Target, a putative conjugal transfer protein from an unclassified Marinobacter (possibly one domain of it): MLKTVTTALLMFTSMHVSADYPDCASEAAAEYSVPDKVFHALVLEAQANWEGKRNHHGPMGLYDLIIPIAADGVDAPESAVRSDPCVNYQAAAWWLMNQAGGNERDIWDAVATYYHGHKERDSYPMRDRVRAIYEQL

Starting binder, a 90-residue minibinder: MSEEEKLVKKAKELIKEAKEKLKDEKEKKQYEEYFKKIKEKAKKKGISEEEMLASGAPDVNTYILTKIKKGEKIDFDLIEQYMEEVLGIN

This is the structural model for those sequences.
């Protein structure tokens, strides 16, 4: 309910939804070879469910444990990964493609690892949500 | 070989490679002590070494190495929370 109200407010205040996927998010996807539409779906899922959550930081809602790793991966300070939205997008794109294996695997398997870790599971609801968003773009 | 068995094999190779990349015996000993403590915490939660390696070891291993190379301390509570929230291990 609260997240639905937030989404409705953003749509109410802007007829142009370009702020939902800013240029630097698209640039981050390109830099790390994430298919742009996949990364767009990832950004929207993060806005809906992960941004602002405890122990999560920036527009991608990056979890505290991964921040030192991703900061090293994008050659940026940890503080920038937490507080600079464009660096936060870069860190998420890097994580998907390098730590979650997107460069070596099917992108949807990488999205599954991104949210669910490396263990084989019976279902991948977060991957499925991102894929559903992707299909509506 | 099952996908879980393949992940455990990859995780063991990553741990071996990580130790080879550390520059001196002090860093190697520090890595071993950290990993030992994490395994003990996982065992108290009823998690086998194989399950821990399959589920979390790649990300946790990378975190530990990153912290050791920076000369920073690891946050065991953060690792435990990651294992519970991401890996679904209670």
């Amino acid at each position: 309910m609260l997240k639905t109200v937030t989404t409705a407010l953003l749509m109410f205040t802007s007829m142009h939804v370009s702020a939902d996927y800013p240029d630097c998010a698209s640039e981050a996807a390109a830099e790390y070879s994430v298919p742009d539409k996949v990364f767009h779906a990832l950004v929207l899922e993060a806005q809906a469910n992960w941004e602002g959550k405890r122990n999560h930081h920036g527009p991608m809602g990056l979890y505290d444990l991964i921040i030192p790793i991703a900061a090293d991966g994008v050659d940026a300070p940890e503080s920038a990964v937490r507080s600079d939205p464009c660096v936060n997008y870069q860190a998420a794109a890097w994580w998907l493609m390098n730590q979650a294996g997107g460069n070596e695997r099917d992108i949807w398997d990488a999205v599954a690892t991104y949210y669910h870790g490396h263990k084989e599971r019976d279902s991948y609801p977060m991957r499925d949500r991102v894929r559903a968003i992707y299909e509506q773009l | 070989m099952s996908e879980e068995e393949k992940l455990v094999k990859k995780a063991k190779e990553l741990i071996k490679e990580a130790k080879e990349k550390l520059k001196d015996e002090k860093e190697k000993k520090q890595y071993e002590e950290y990993f030992k403590k994490i395994k003990e915490k996982a065992k108290k939660k009823g998690i086998s070494e194989e399950e821990m390696l399959a589920s979390g070891a790649p990300d946790v291993n990378t975190y530990i190495l990153t912290k050791i190379k920076k000369g920073e301390k690891i946050d065991f509570d953060l690792i435990e929370q990651y294992m519970e929230e991401v890996l679904g291990i209670n």

The site on the target has a helical part, with nonpolar Leu65, Ile66, Pro68, Ile69 and Trp95 alongside Asp64, Asp72, Glu78 and Gln99. Loops add Arg54, Asn55 and Tyr63, and a basic stretch containing Gly117, His118, Lys119 and Arg121. The binder faces it mainly with helices 4 and 5. All structures here come from modelling, and every effect on binding is predicted from them rather than measured.

## Mutant 1: Glu3→Gln, Leu78→Phe

The binder receives Glu3→Gln and Leu78→Phe, and the predicted outcome is a large decline in binding. In the starting design, Glu3 in helix 1 rests against target Glu120, and Leu78 in helix 5 against target Asp64 and Leu65. The mutant cannot be placed reliably on the target. A rigid ring may fit poorly where leucine sat, but either mutation could be responsible.

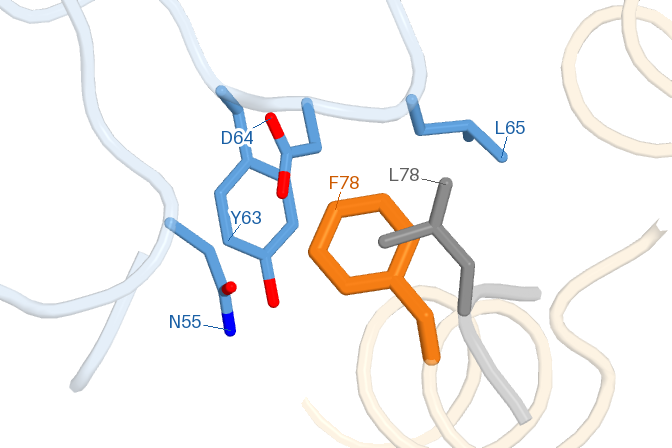
Binder Leu78→Phe near target Asn55, Tyr63, Asp64 and Leu65, with the old side chain gray, the new one orange and target residues blue. In every panel, a dashed line is a polar contact in that particular model; the text goes by what most predictions agree on, which may be fewer bonds.

## Mutant 2: Glu51→Arg, Leu78→Phe

In silico, Glu51→Arg with Leu78→Phe should lower affinity sharply. Binder Glu51, in helix 3, forms a salt bridge with target Lys119, and arginine would bring a like charge there. Again no dependable complex emerges. Suspicion falls on the shared Phe78, though neither mutant isolates it.

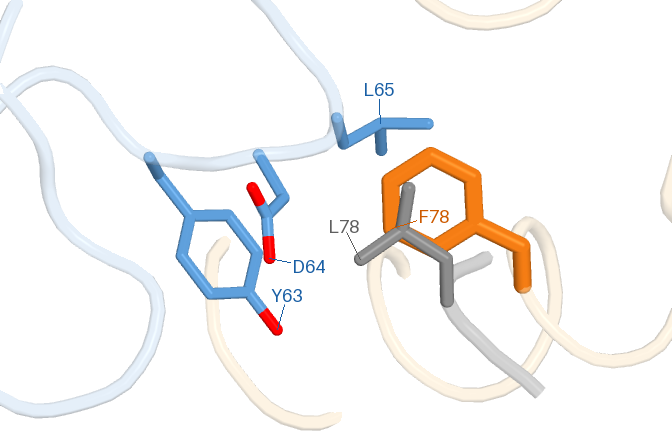
Binder Leu78→Phe with target Tyr63, Asp64 and Leu65.

## Mutant 3: Tyr82→Leu

Tyr82→Leu is computed to be strongly unfavorable. Binder Tyr82, in helix 5, lies against target Tyr63 and Leu65, and with leucine the binding mode becomes uncertain. Being hydrophobic is apparently not enough here; the broad, flat ring may be what fits.

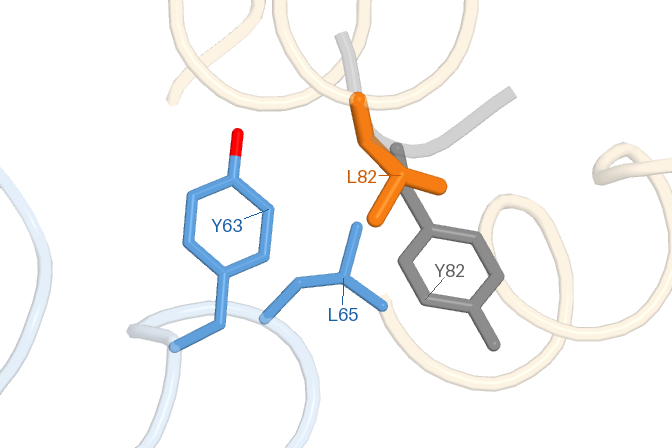
Binder Tyr82→Leu beside target Tyr63 and Leu65.

## Mutant 4: Lys70→Glu

With Lys70→Glu in helix 4, the predicted outcome is essentially no change. A salt bridge to target Glu78 gives way to neighboring like charges. Binder Ile47 picks up target Lys119, while contacts with target His118 and Glu120 are lost. These shifts do not clearly explain the tolerance, though an exposed salt bridge is often worth little. The starting design remains the running best.

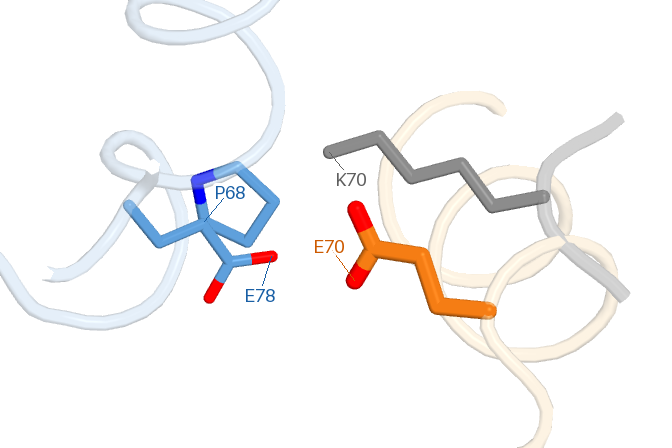
Binder Lys70→Glu near target Pro68 and Glu78.

## Mutant 5: Leu78→Asp

In silico, Leu78→Asp should greatly weaken binding. The binder's leucine lay against target Asp64 and Leu65, and the mutant has no well-defined placement. Aspartate probably costs twice, removing nonpolar surface and putting a negative charge beside Asp64.

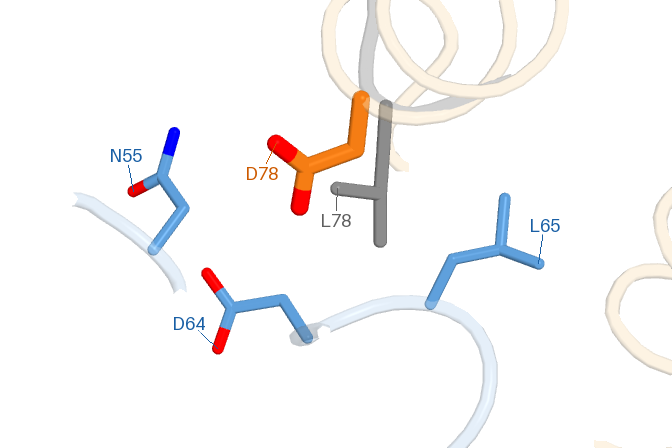
Binder Leu78→Asp with target Asn55, Asp64 and Leu65.

## Mutant 6: Ala54→Lys

Ala54→Lys has no appreciable predicted effect. Both side chains at this helix 3 position only graze target His118 and Lys119, which may be why the added charge is tolerated. Binder Glu3 loses touch with target Glu120 at no evident cost.

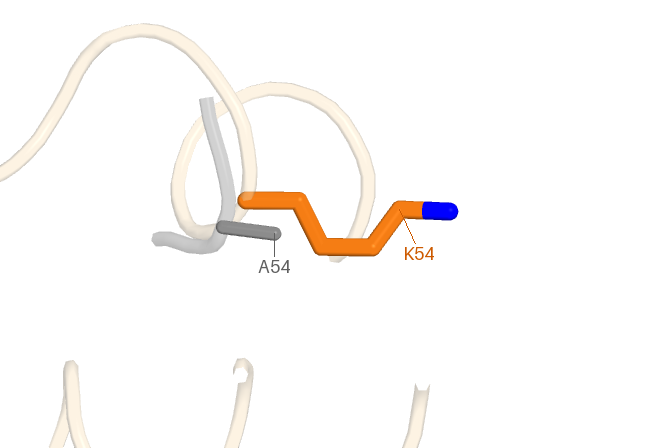
Binder Ala54→Lys, with no target residue near enough to be drawn.

## Mutant 7: Val86→Gln

The binder receives Val86→Gln in helix 5, and the predicted outcome is a large improvement. Valine only brushed target Tyr115, whereas Gln86 hydrogen-bonds through its backbone to target Arg121. Binder Ile47 and Glu51 settle against target Lys119, and binder Leu78 reaches target Asn55, while binder Glu3, Ser55 and Pro58 lose contacts.

Since the new bond uses the backbone, the side chain's role is probably indirect. Glutamine is more polar and more comfortable in a helix than valine, and may let this end seat better against the basic loop. This mutant becomes the running best.

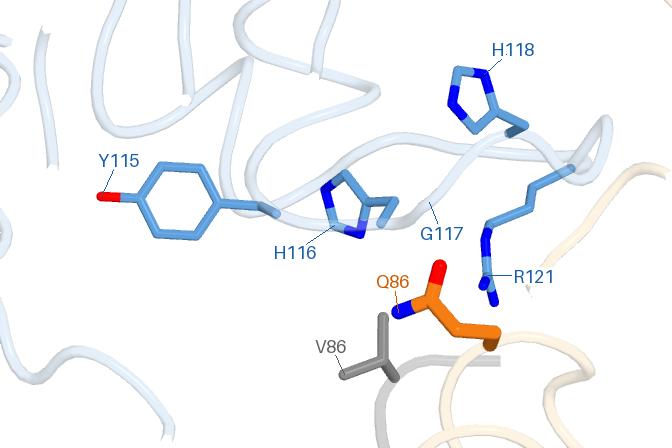
Binder Val86→Gln beside target Tyr115, His116, Gly117, His118 and Arg121.

## Mutant 8: Leu78→Asp

In silico, Leu78→Asp on the Gln86 background should lower affinity steeply. In the running best, Leu78 contacts target Asn55, Tyr63, Asp64 and Leu65, and its backbone hydrogen-bonds to that tyrosine. Aspartate again leaves the complex unresolved, so Gln86 does not appear to make up for it.

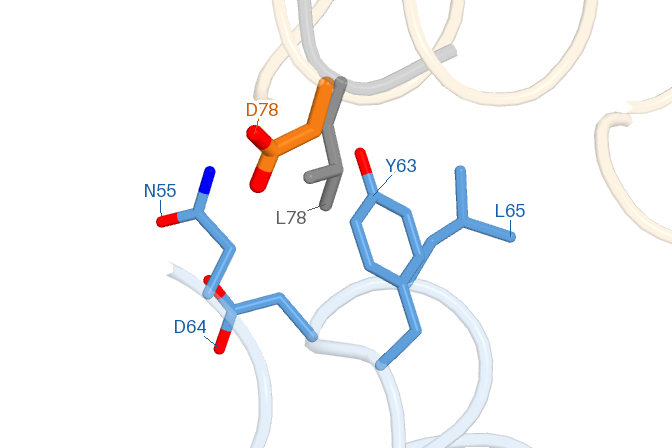
Binder Leu78→Asp among target Asn55, Tyr63, Asp64 and Leu65.

## Mutant 9: Leu87→Ile

Leu87→Ile is computed to be about neutral. Either isomer at this helix 5 position makes only glancing contact with target Lys119, so its shape probably matters little. Binder Leu78 loses its contact with target Asn55 and its hydrogen bond to target Tyr63, suggesting that these are dispensable. Leu87 stays.

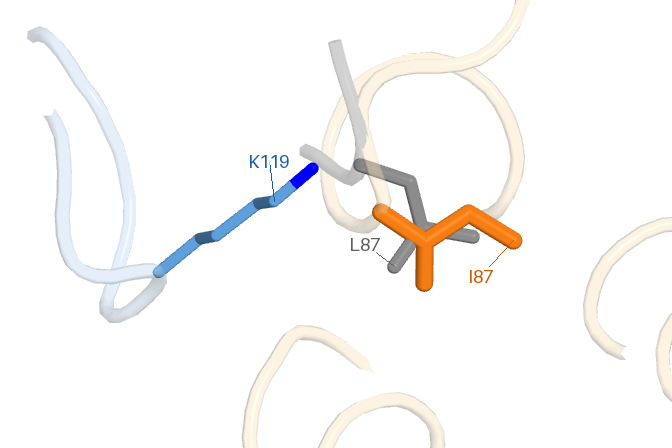
Binder Leu87→Ile near target Lys119.

## Mutant 10: Tyr63→His

With Tyr63→His in the binder's helix 4, the predicted outcome is an improvement. The tyrosine lay against target Leu65 and Pro68. Histidine keeps both, adds target Ile69 and hydrogen-bonds to the backbone of Leu65. The smaller ring seems to offer a polar nitrogen at the right distance while still covering nonpolar surface. Binder Leu78 and Gln81 give up some contacts around target Asn55 and Tyr63. His63 joins Gln86 in the running best.

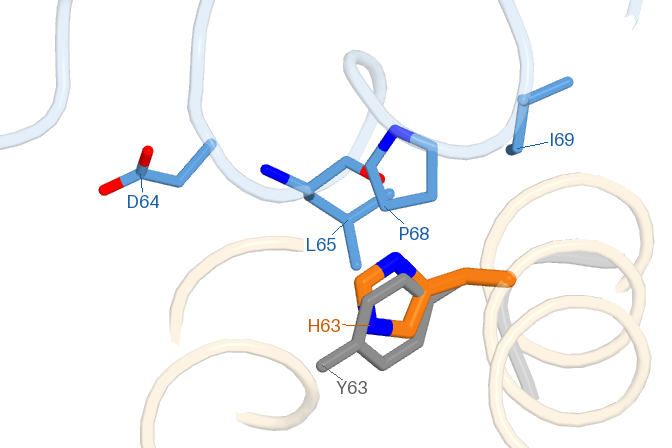
Binder Tyr63→His with target Asp64, Leu65, Pro68 and Ile69.

## Mutant 11: Lys69→Leu

In silico, Lys69→Leu should reduce affinity substantially. Binder Lys69, in helix 4, forms a salt bridge with target Asp72, while leucine finds no lasting partner. Binder Ser55 gains a hydrogen bond to the backbone of target Lys119, and binder Ile79 closes on target Leu65, but these do not compensate. The lost charge pair is the likely cause.

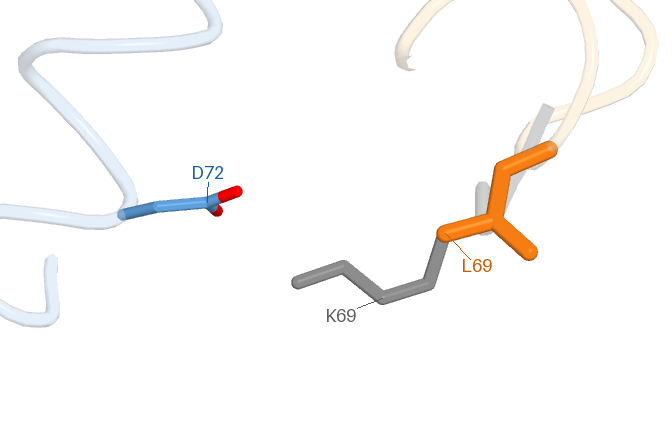
Binder Lys69→Leu near target Asp72.

## Mutant 12: Lys70→Arg

Lys70→Arg has little or no predicted effect. Binder Lys70 now bridges to target Asp72 and Glu78, and arginine does the same. Together with the earlier glutamate, this suggests a permissive position. Lysine is retained.

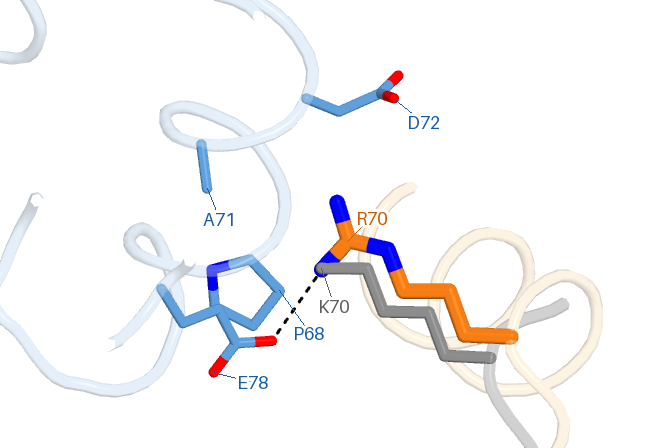
Binder Lys70→Arg with target Pro68, Ala71, Asp72 and Glu78.

## Mutant 13: Ser55→Asp, Lys67→Arg

The binder receives Ser55→Asp and Lys67→Arg, and the predicted outcome is a decline. In helix 3, Asp55 keeps the serine's contact with target Lys119 and adds a salt bridge to target Arg121. In helix 4, Arg67 keeps the bridge to target Glu78 and touches target Pro68, but approaches the like charge of target Arg82.

Binder Ile47 also leaves target Lys119, and binder Gln81 loses its hydrogen bond to target Tyr63. Repulsion and these losses may outweigh the new bridge, but the two mutations cannot be judged separately.

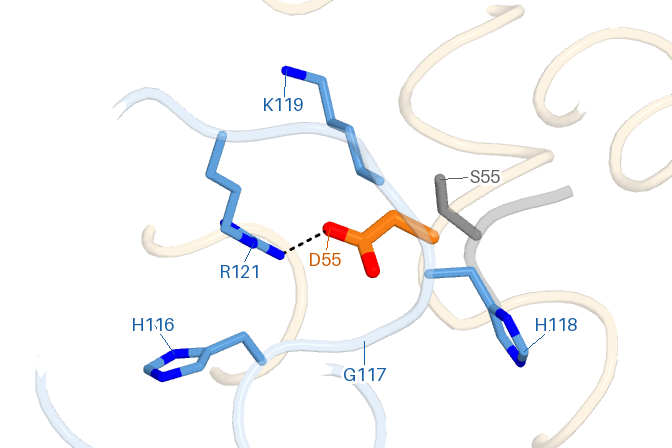
Binder Ser55→Asp beside target His116, Gly117, His118, Lys119 and Arg121.

## Mutant 14: Glu3→Leu, Glu51→Asp

In silico, Glu3→Leu with Glu51→Asp should lower affinity markedly. Binder position 3 stays marginal, skimming target His118 before and both Arg105 and His118 after. Binder Glu51 lay along target Lys119 and paired with its charge, whereas Asp51 holds no stable contact. Aspartate is one methylene shorter and may simply fall short, although a cost from Leu3 is not excluded.

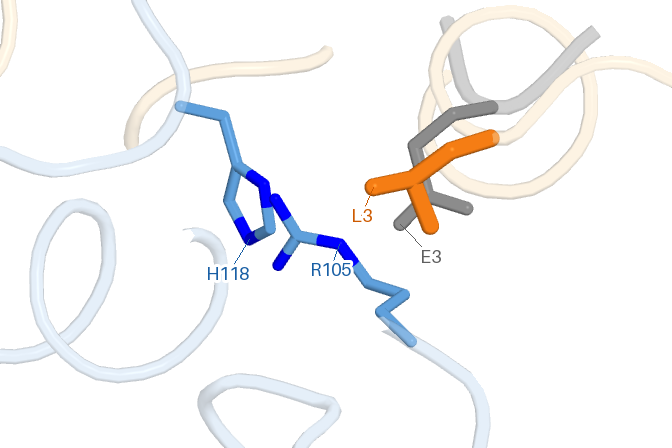
Binder Glu3→Leu near target Arg105 and His118.

## Mutant 15: Glu72→Arg

Glu72→Arg is computed to leave binding about the same. Binder Glu72 sits in a loop near the like charge of target Glu78. Arginine removes that pairing but forms no persistent contact, so the repulsion was probably weak. Glu72 stays.

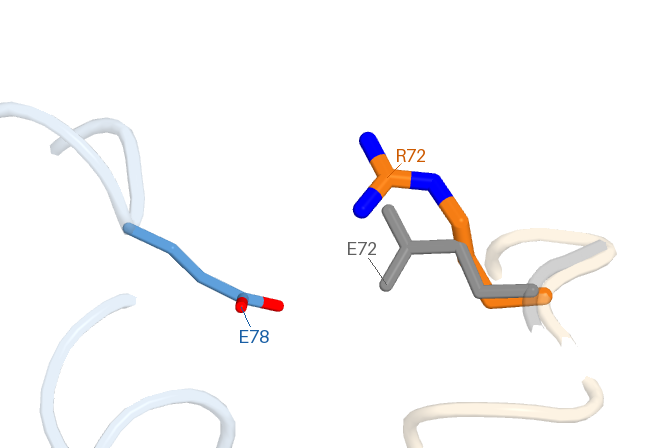
Binder Glu72→Arg near target Glu78.

## Mutant 16: Glu51→Asp, Lys69→Gln

With Glu51→Asp and Lys69→Gln, the predicted outcome is a large decline. The binder loses its salt bridges from these positions to target Lys119 and Asp72, and neither replacement finds a steady partner. Binder Ile79 gains contact with target Leu65, to no apparent benefit. The result agrees with mutants 11 and 14, without showing how the cost divides.

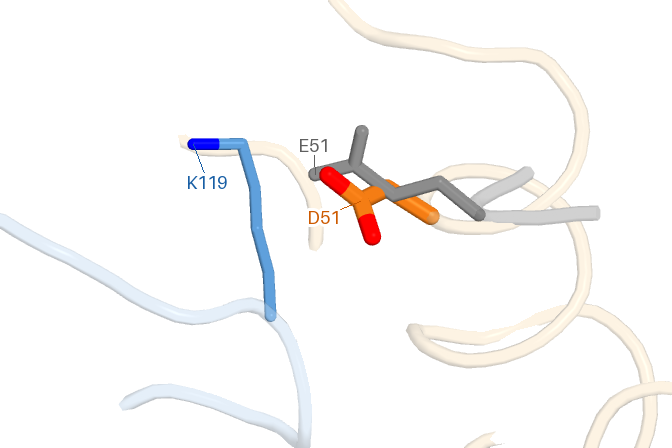
Binder Glu51→Asp near target Lys119.

## Mutant 17: Leu78→Ala, Ile79→Asn

In silico, Leu78→Ala with Ile79→Asn should weaken binding severely. Binder Leu78 covers target Tyr63, Asp64 and Leu65, while Ile79 lies at the edge of Leu65. The mutant yields no trustworthy complex. Stripping nonpolar bulk from helix 5 is a plausible cause, though asparagine could also unsettle the helix.

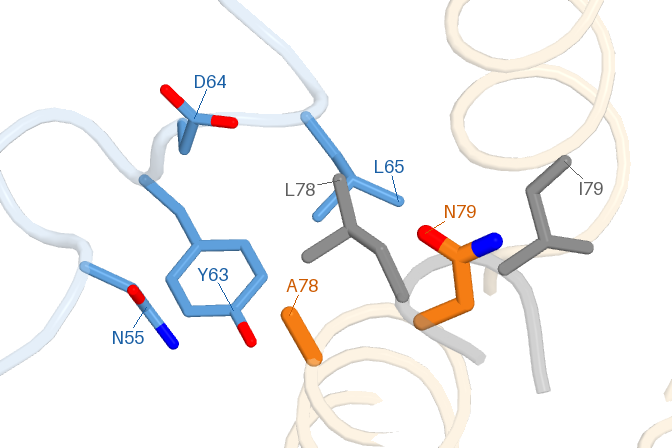
Binder Leu78→Ala and Ile79→Asn with target Asn55, Tyr63, Asp64 and Leu65.

## Mutant 18: Tyr82→Arg

Tyr82→Arg is predicted to be highly unfavorable. Binder Tyr82 now nestles against target Tyr63, Leu65 and Ile66, and with arginine no clear binding mode is found. Arginine has length but brings charge to a largely nonpolar patch. As with leucine, the missing aromatic ring seems the common problem.

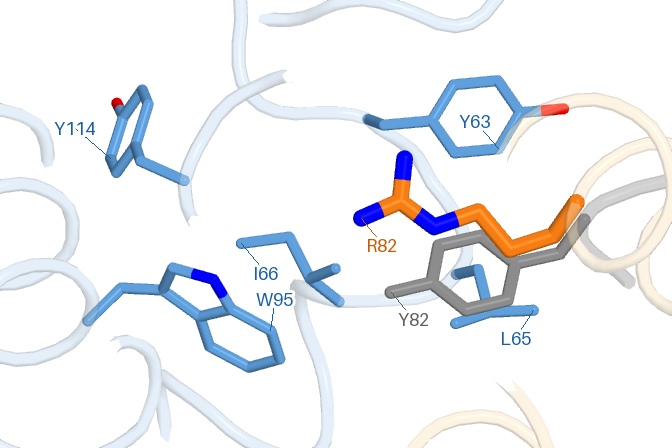
Binder Tyr82→Arg among target Tyr63, Leu65, Ile66, Trp95 and Tyr114.

## Mutant 19: Ile79→Val, Gln81→Glu

The binder receives Ile79→Val and Gln81→Glu in helix 5, and the predicted outcome is an improvement. Val79, like isoleucine, only brushes target Leu65. Glu81 keeps the glutamine's hydrogen bond to target Tyr63, lies more closely against that residue and adds a salt bridge to target Arg54. A charge added without a change in length is an appealing explanation, but neither mutation is tested alone. Both are carried forward.

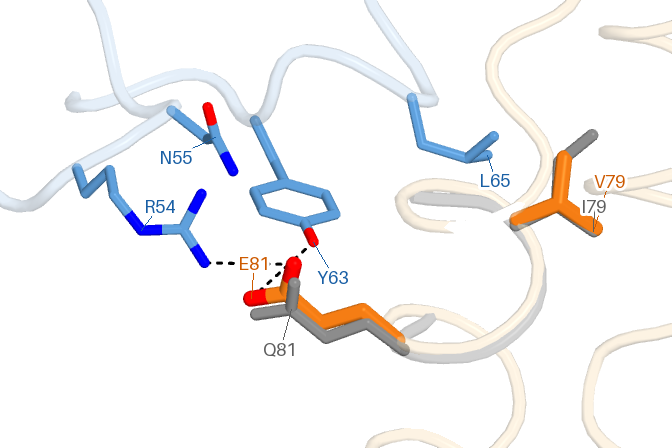
Binder Gln81→Glu and Ile79→Val with target Arg54, Asn55, Tyr63 and Leu65.

## The final design

Mutant 19 is the overall best, carrying Tyr63→His, Ile79→Val, Gln81→Glu and Val86→Gln. Its interface is modelled with confidence, and it is predicted to bind far better than the starting design.

Final binder: MSEEEKLVKKAKELIKEAKEKLKDEKEKKQYEEYFKKIKEKAKKKGISEEEMLASGAPDVNTHILTKIKKGEKIDFDLVEEYMEEQLGIN

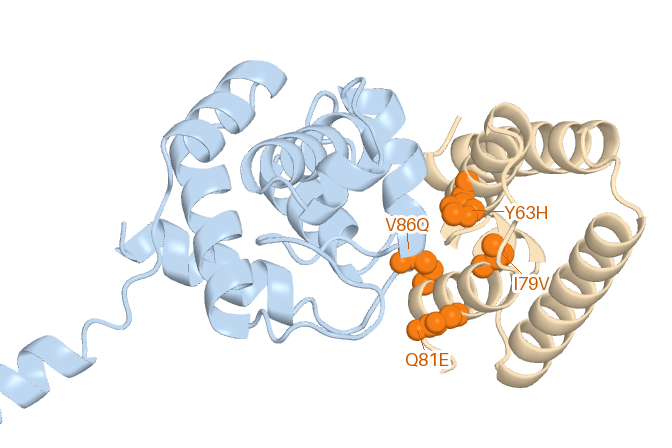
The whole final complex, with the target pale blue, the binder pale orange and side chains that differ from the start as orange spheres.

## What this target wants

The predictions favor close-fitting coverage of the target surface from Tyr63 to Ile69. That means a medium-sized nonpolar side chain at binder position 78, as leucine provides, and an aromatic ring at 82. At binder position 63 they favor histidine, which both covers this surface and hydrogen-bonds to the backbone of target Leu65. Binder Asp59, Thr62 and Thr66 also touch the target, but are untested.

Around this center, the predictions favor lysine at binder position 69 for target Asp72, and glutamine at 86, whose backbone meets target Arg121. With less certainty, since the evidence comes from double mutants, they favor glutamates at binder positions 51 and 81 for target Lys119 and Arg54. Binder positions 54, 70, 72 and 87 tolerate the substitutions tried.

The changes to avoid are an acid at binder position 78, loss of the ring at 82 and loss of the positive charge at 69. Resizing Leu78 or shortening Glu51 also looks risky. An extra salt bridge does not guarantee better predicted binding, so each charge is best judged by its reach and its neighbors.